# Substitutions in a minibinder directed at HisH

The binder covered a surface formed largely by loops on imidazole glycerol phosphate synthase subunit HisH from a Gammaproteobacteria bacterium. In this region, aliphatic and aromatic side chains lay alongside basic residues and accessible backbone groups.

Target sequence: MKLKVGVVDFGMGNIQSVINGFEAIGKEVKKISSPSELSDIHGIVLPGVGAFAQGMESLKKLGFDESLYNEVVIKNKPFLGICLGLQLLATSSTEHGEREGLNWISGKVELMKVNSSNKKVRIPHIGWNNIKNLSENTFFKDIKQNPDFYFVHSYSFVPQDKSVITSLCNHGDDFVSSIQKDNIIATQFHPEKSQVNGLKLLKNWYEMIENA

Starting minibinder, 94 residues: LDEDYAPPDVLERIFMKLQDYYENRIKKADLEEEHYDKDKDEYVVDVVLILQNLETKSEKEVTLKLYVKRDDDDDPDSYKVLVETEDGDFELEV

Computed backbone of the complex, before any changes:
Amino acid sequence: MKLKVGVVDFGMGNIQSVINGFEAIGKEVKKISSPSELSDIHGIVLPGVGAFAQGMESLKKLGFDESLYNEVVIKNKPFLGICLGLQLLATSSTEHGEREGLNWISGKVELMKVNSSNKKVRIPHIGWNNIKNLSENTFFKDIKQNPDFYFVHSYSFVPQDKSVITSLCNHGDDFVSSIQKDNIIATQFHPEKSQVNGLKLLKNWYEMIENA
Amino acid sequence: LDEDYAPPDVLERIFMKLQDYYENRIKKADLEEEHYDKDKDEYVVDVVLILQNLETKSEKEVTLKLYVKRDDDDDPDSYKVLVETEDGDFELEV
């Protein structure tokens, strides 16, 4: 059976970069521009950058909020969220006032601290930073200790259930850099912009679907 | 957040585009100085990048100045960015 993986284009950008990342590892993916296309695919990537409220508005306007819930939460299709695609999974965000998220994973998206207990830091968090406390799972297969990834964000997800946390990153204080709950994997960093380590994660995720 | 600084989500979109422009070579970005220019209705941001050559692993420091201005379209979330570098200027839309 030919594997079909879709990258959801809901108007929050970063689509072509993700497609290019999968192509660089020899894996085919397609752009998904409407909810009806989701039923025919085996794995779903939700990218995005920018404001939480705008992201939620765009998902709802296009009908992706309901269709993604059905395909991912109900039907358990493999899912990879990237940056905004992680944050939108939360119960709510304080970005631009209190805003409801998809509520797939209980928790809140909150502004990162500027004056942390460790040092003064700048928001947005921009650039490469290492992650730590990597879970022993197939997503992190063959990833060396303290790998570096590209971050660009001002908010971070604080889960209610800490068991979903699969890695942490420090920017003043520690914040959640990746999560997993069953079929749902998401990263705050951009694997598609993180060179060899990022491409390895995209490959590991795609192969999890191929070998399922 | 300080109103004299460019909106964080706009900066995020800018640095996503810059990473594409530099072919994923941006290793580090430091925002040195920021201010809002009232006469031109734009944000001015001084940036120092560390670019890494993917094959040799050598690093190069690049200084940019960003001029961040709301687009005059009906889209209030759209910005035009002039990126000034020593090697030439270019524009981004975010």
């Amino acid at each position: 059976m030919k594997l079909k993986v879709g990258v959801v284009d809901f108007g929050m950008g970063n689509i072509q970069s993700v497609i290019n990342g999968f192509e660089a590892i020899g894996k085919e993916v397609k752009k998904i521009s409407s909810p009806s296309e989701l039923s025919d695919i085996h794995g779903i990537v939700l990218p995005g950058v920018g404001a939480f409220a705008q992201g939620m508005e765009s998902l709802k306007k296009l009908g992706f909020d309901e269709s993604l819930y059905n395909e991912v939460v109900i039907k358990n299709k493999p899912f990879l969220g990237i940056c905004l695609g992680l944050q939108l999974l939360a119960t709510s965000s304080t970005e631009h006032g209190e805003r409801e998220g998809l509520n797939w994973i209980s928790g809140k998206v909150e502004l990162m601290k500027v004056n942390s207990s460790n040092k003064k830091v700048r928001i947005p968090h921009i650039g490469w930073n290492n992650i730590k406390n990597l879970s022993e799972n197939t997503f992190f297969k063959d990833i060396k200790q303290n790998p570096d990834f590209y971050f660009v964000h001002s908010y971070s997800f604080v889960p209610q259930d800490k068991s979903v946390i699969t890695s942490l990153c420090n920017h003043g204080d520690d914040f959640v850099s990746s999560i997993q709950k069953d079929n749902i994997i998401a990263t705050q960093f951009h694997p598609e912009k993180s060179q060899v380590n990022g491409l390895k994660l995209l490959k590991n995720w795609y192969e999890m679907i191929e070998n399922a | 957040l300080d109103e004299d600084y460019a909106p964080p989500d706009v900066l995020e979109r800018i640095f996503m585009k810059l990473q594409d422009y530099y072919e994923n070579r941006i290793k580090k970005a430091d925002l040195e100085e920021e201010h809002y220019d009232k006469d031109k209705d734009e944000y001015v941001v001084d940036v120092v990048l560390i670019l890494q050559n993917l094959e040799t692993k050598s690093e190069k420091e690049v200084t940019l100045k960003l001029y961040v201005k709301r687009d005059d379209d009906d889209d209030p979330d759209s910005y035009k960015v002039l990126v000034e570098t020593e090697d030439g200027d270019f524009e981004l839309e975010v």

All structures were predicted, and every statement about binding rests on a computed assessment of their interfaces rather than on measurement. Each step made one substitution in the parent sequence, meaning the best design up to that point, and was compared with it.

## Step 1: E12D

E12D, in the binder's first helix, was predicted to impair binding. The glutamate had rested against target P124, V152 and H153 and formed hydrogen bonds with both the backbone and side chain of target S154. Aspartate lost the P124 contact and the backbone bond, suggesting that a side chain one methylene shorter could not span the site.

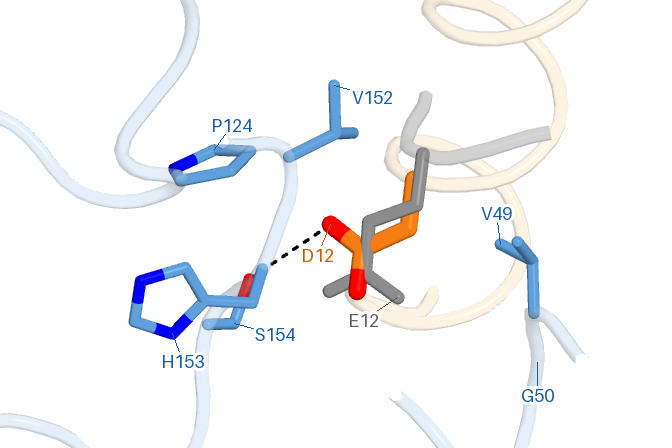
E12D, with the old side chain in gray, the new one in orange, and target residues including P124, V152, H153 and S154 in blue. The close-ups each come from a single predicted structure, whose polar contacts are dashed; the discussion ignores those that don't recur across predictions.

## Step 2: R13M

R13M, in the same helix, was predicted to be tolerated, with essentially no change in binding. Arginine had only grazed target V49, whereas methionine lay against both V49 and G50. This added contact brought no evident benefit, and R13 was retained.

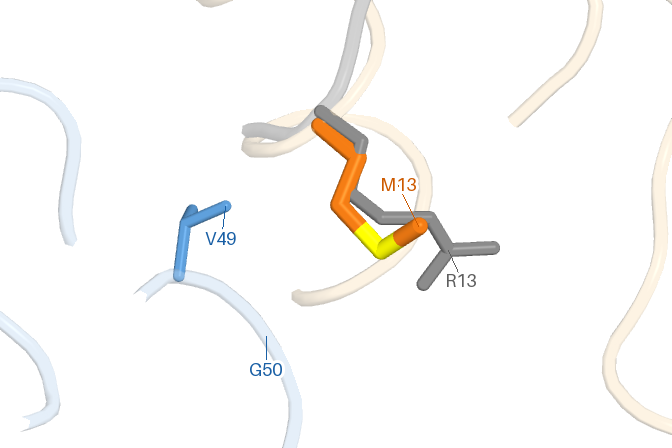
R13M beside target V49 and G50.

## Step 3: D20R

Predicted affinity was much lower with D20R in the first helix. Aspartate had formed a salt bridge with target K193, while arginine found no stable partner. Binder F15, M16 and Q19 also lost contacts, so reversing the charge near the lysine probably disturbed the seating of the helix.

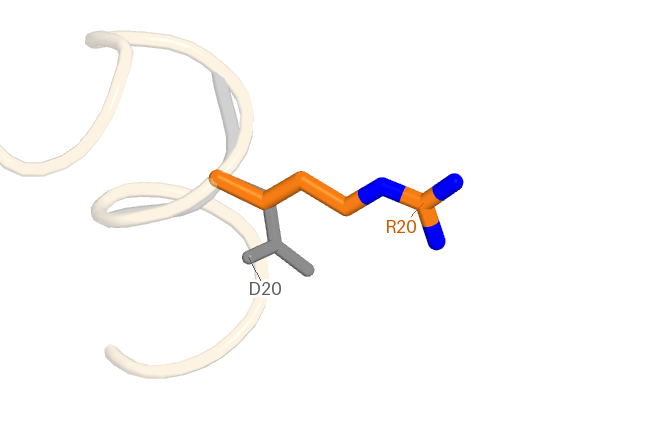
D20R, with the earlier binder superimposed on the new pose.

## Step 4: E12V

The E12V variant was predicted to bind worse. Valine still touched target V152 and H153, but lost P124 and the hydrogen bonds to S154. Together with E12D, this suggested that the site favored both the reach and the polar tip of glutamate.

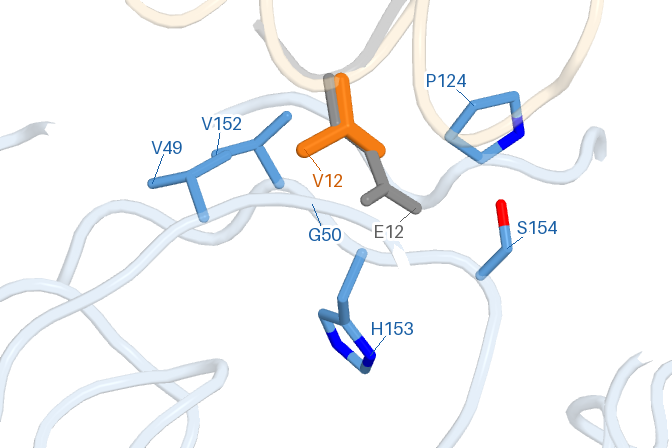
E12V near target P124, V152, H153 and S154.

## Step 5: P8Y

The modelled interface improved with P8Y, early in the first helix. Proline had made only glancing contact with target P124 and S154. Tyrosine settled against both and extended to target L111 and I123, while binder A29 gained a backbone hydrogen bond with target I126. The large ring plausibly covered nonpolar surface that proline had left open. P8Y was carried forward.

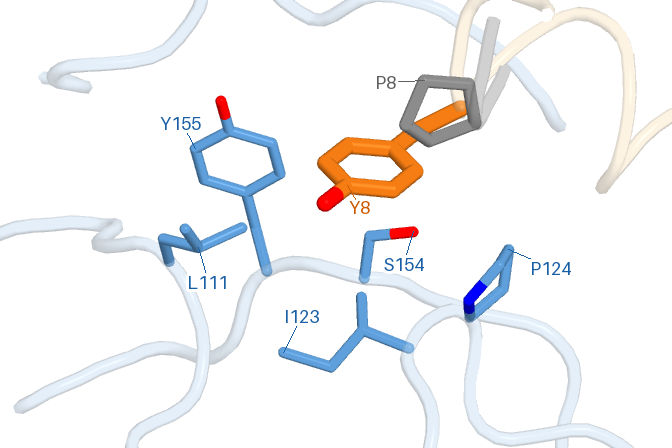
P8Y among target L111, I123, P124, S154 and Y155.

## Step 6: K27W

K27W, in the binder's first strand, was predicted to be damaging. Tryptophan preserved the backbone hydrogen bond and packing with target W128 and added contact with target D148. Binder R25 also engaged those residues, but binder N24 left target K193, and the new bond between binder A29 and target I126 disappeared. Accommodating the bulky ring may have shifted the strand and preceding loop.

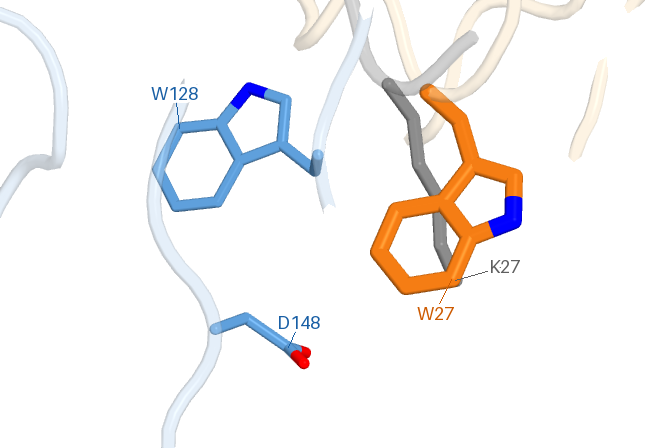
K27W alongside target W128 and D148.

## Step 7: Q19R

Q19R, in the first helix, was predicted to impair binding severely. Arginine kept glutamine's contact with target Y150 and reached target K193, bonding to its backbone but bringing two positive charges together. Binder F15 lost its hydrogen bond to target Y150, and binder M16 lost target N14 and V49. Repulsion and these losses probably outweighed the added bond.

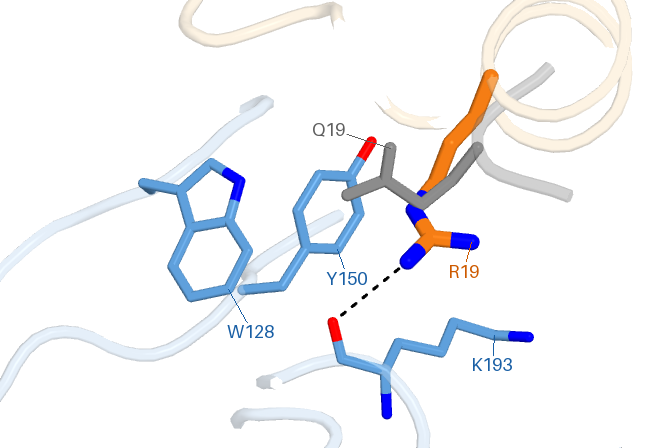
Q19R with target W128, Y150 and K193.

## Step 8: L31F

Predicted affinity was higher with L31F in the first strand. Leucine had contributed a backbone hydrogen bond to target R122; phenylalanine instead packed against R122 and I126. An aromatic face can suit both an arginine side chain and an aliphatic neighbor, which may explain the gain.

Elsewhere, binder Q19 bonded to the backbone of target K193 and binder D20 to target S17, although binder A29 lost its backbone bond. L31F joined P8Y in the parent sequence.

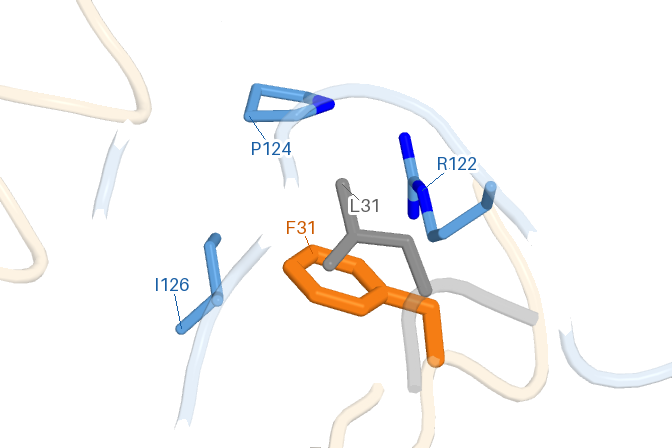
L31F next to target R122, P124 and I126.

## Step 9: E12D

In the parent sequence containing Y8 and F31, E12D was predicted to bind much worse. Aspartate again gave up target P124 and the backbone of S154. This time binder D9 also approached the like-charged target E95, and the hydrogen bonds recently gained by binder Q19 and D20 were lost. These wider changes may account for the larger penalty.

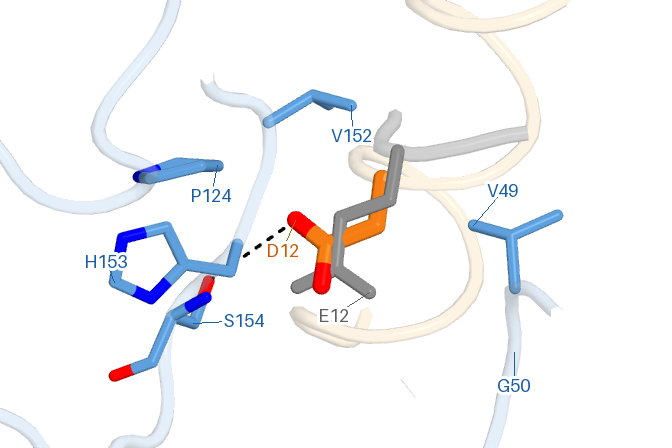
E12D in the Y8/F31 background, near target P124, V152, H153 and S154.

## Step 10: R13M

Repeated in this parent sequence, R13M lowered predicted affinity. Arginine now lay against target V49 already, and methionine added nothing to that contact. Binder Q19 lost its bond to target K193, and binder Q52 lost target W128 and Q195. The local contacts did not explain the decline, but the comparison with step 2 showed that tolerance could depend on the surrounding sequence.

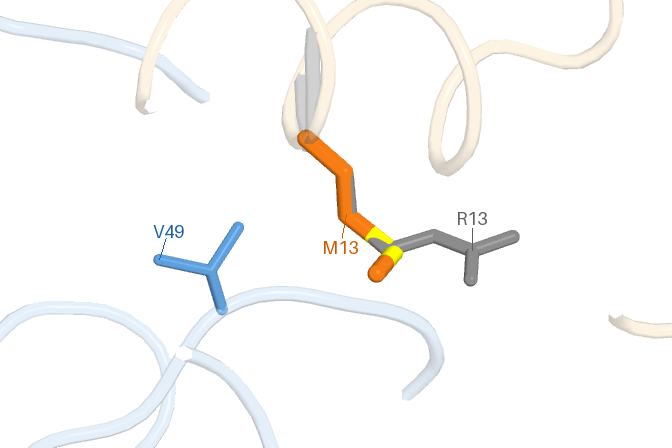
R13M in the Y8/F31 background, beside target V49.

## Step 11: L54H

The modelled interface deteriorated with L54H, in a binder loop. Leucine had nestled against target W128, Q195 and V196, with a backbone hydrogen bond to Q195. Histidine touched and bonded to Q195 alone. The more polar ring was apparently a poorer match for the tryptophan and valine, and a new bond from binder D77 to target Q54 did not compensate.

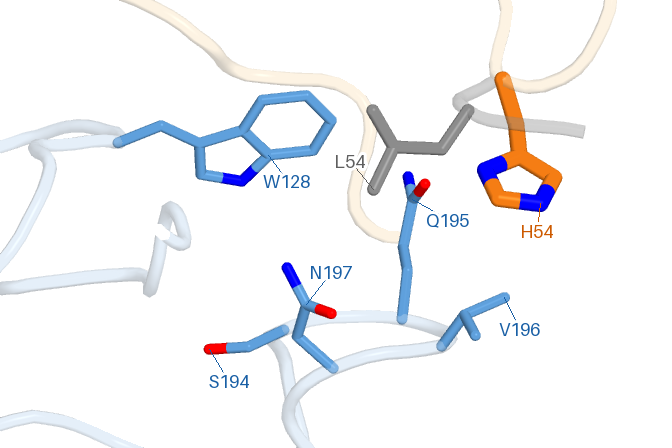
L54H near target W128, Q195 and V196.

## Step 12: I26F

I26F, in the loop before the first strand, was predicted to be highly damaging. Both residues made a backbone hydrogen bond to target W128 and touched Y150, so their own contacts left the result unexplained. Binder Q19, D20 and N24 lost interactions with target K193 or S17, possibly because the larger ring displaced the adjoining segment.

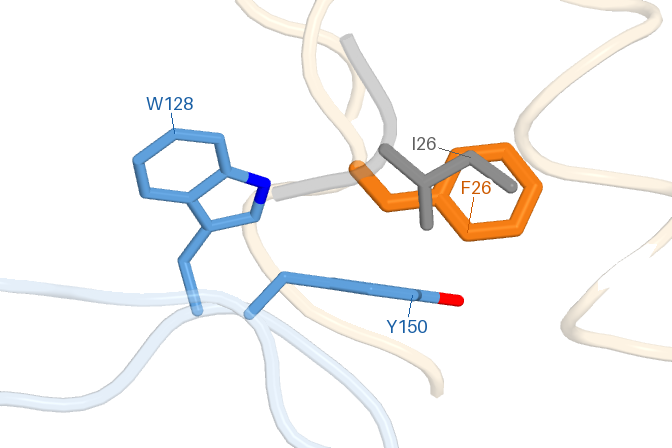
I26F with target W128 and Y150.

## Step 13: E34T

With E34T in the first strand, the design was predicted to bind worse. Glutamate had formed a salt bridge with target R122, whereas the short, neutral threonine made no lasting target contact. Loss of the charge pair was the likely cause, although binder Q19 and D20 also lost hydrogen bonds.

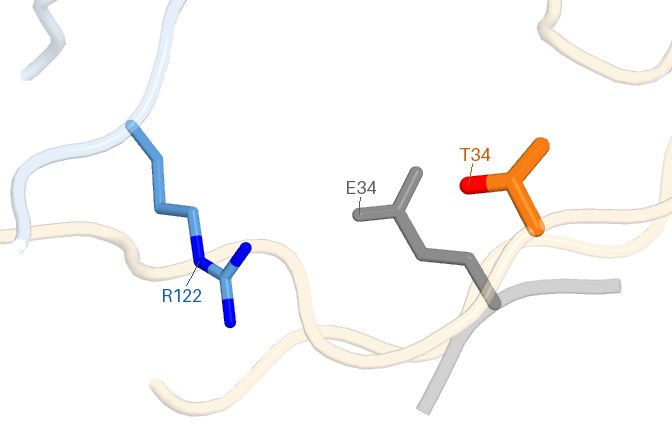
E34T and target R122.

## Step 14: Y79F

Y79F, in the fourth strand, was predicted to impair binding. Neither residue consistently touched the target, yet binder Q19, I26 and Q52 each lost an interaction. The tyrosine hydroxyl may have supported the binder's own structure, but the interface contacts offered no direct explanation.

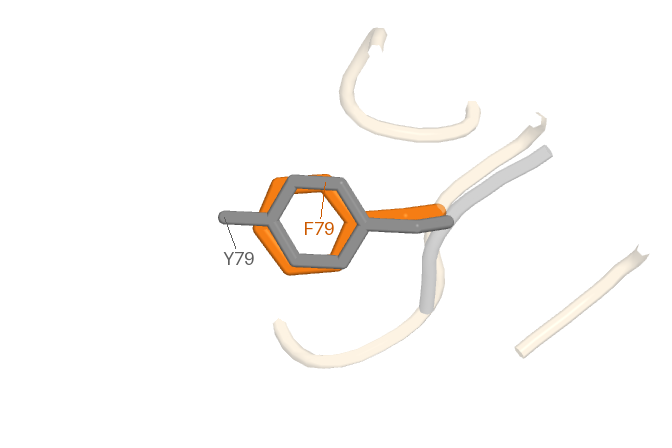
Y79F within the binder.

## Step 15: F15M

Predicted affinity was far lower after F15M in the first helix. Methionine maintained contact with target I126, but the backbone hydrogen bond to target Y150 was lost, as were the interactions of binder Q19 with target K193. The rigid ring may have positioned the helix in a way that a flexible side chain could not.

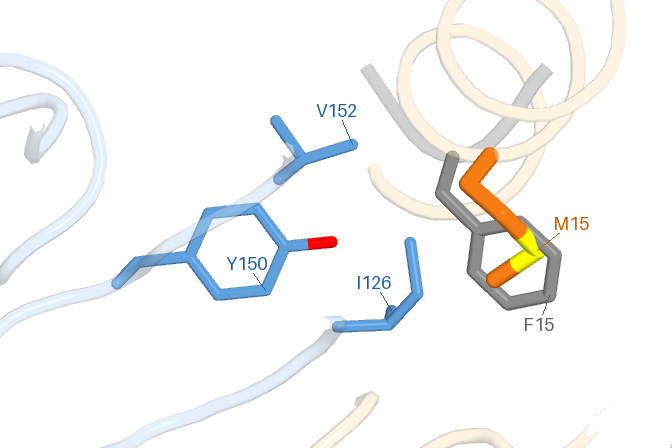
F15M among target I126, Y150 and V152.

## Step 16: K28V

The modelled interface deteriorated sharply with K28V in the first strand. Lysine had sat near the like-charged target K120, while valine only brushed target I126. Removing that apparent repulsion might have been expected to help, but binder Q19, I26 and Q52 lost interactions. The contacts at the substituted position did not account for the size of the effect.

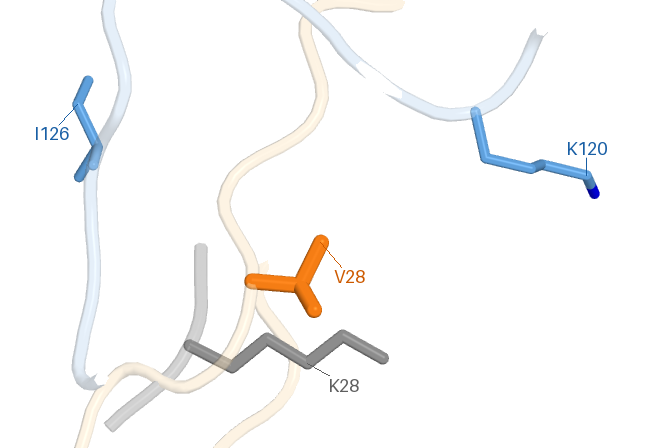
K28V near target K120 and I126.

## The resulting design and the preferences of the site

The best design carried P8Y and L31F. It was predicted to bind far better than the starting sequence, and its interface was modelled with confidence.

Final sequence: LDEDYAPYDVLERIFMKLQDYYENRIKKADFEEEHYDKDKDEYVVDVVLILQNLETKSEKEVTLKLYVKRDDDDDPDSYKVLVETEDGDFELEV

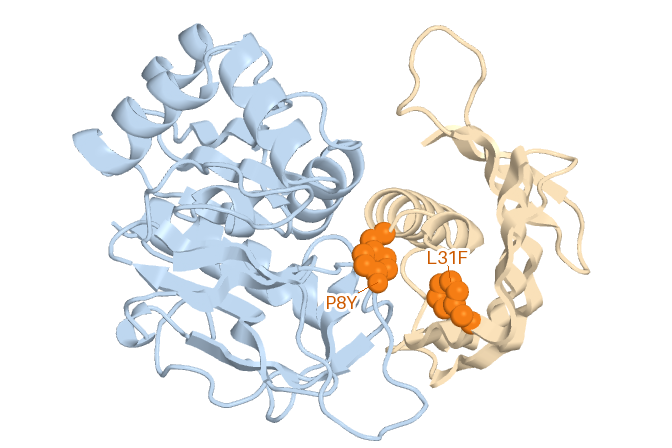
The final complex, with the target in pale blue, the binder in pale orange, and the P8Y and L31F side chains as orange spheres.

The predictions favored aromatic residues at binder positions 8 and 31, covering target L111 and the loop from R122 to I126. Other nonpolar positions were best left as they were among the variants tried: F15 against target I126, I26 against target Y150, and L54 against target W128 and V196. Added bulk was not a general remedy, since aromatic replacements at positions 26 and 27 lowered predicted affinity.

Among polar residues, the models favored a long acidic side chain at position 12 for target S154, acids at 20 and 34 for target K193 and R122, and neutral glutamine at 19. The hydrogen bond from binder Q19 to the backbone of target K193 vanished in every variant of the final sequence, and may have been a sensitive indicator of fit. The predictions argued against placing positive charge near target K193, shortening binder E12, or assuming that binder R13, K28 and Y79 could be freely replaced because their contacts looked modest, unfavorable or absent.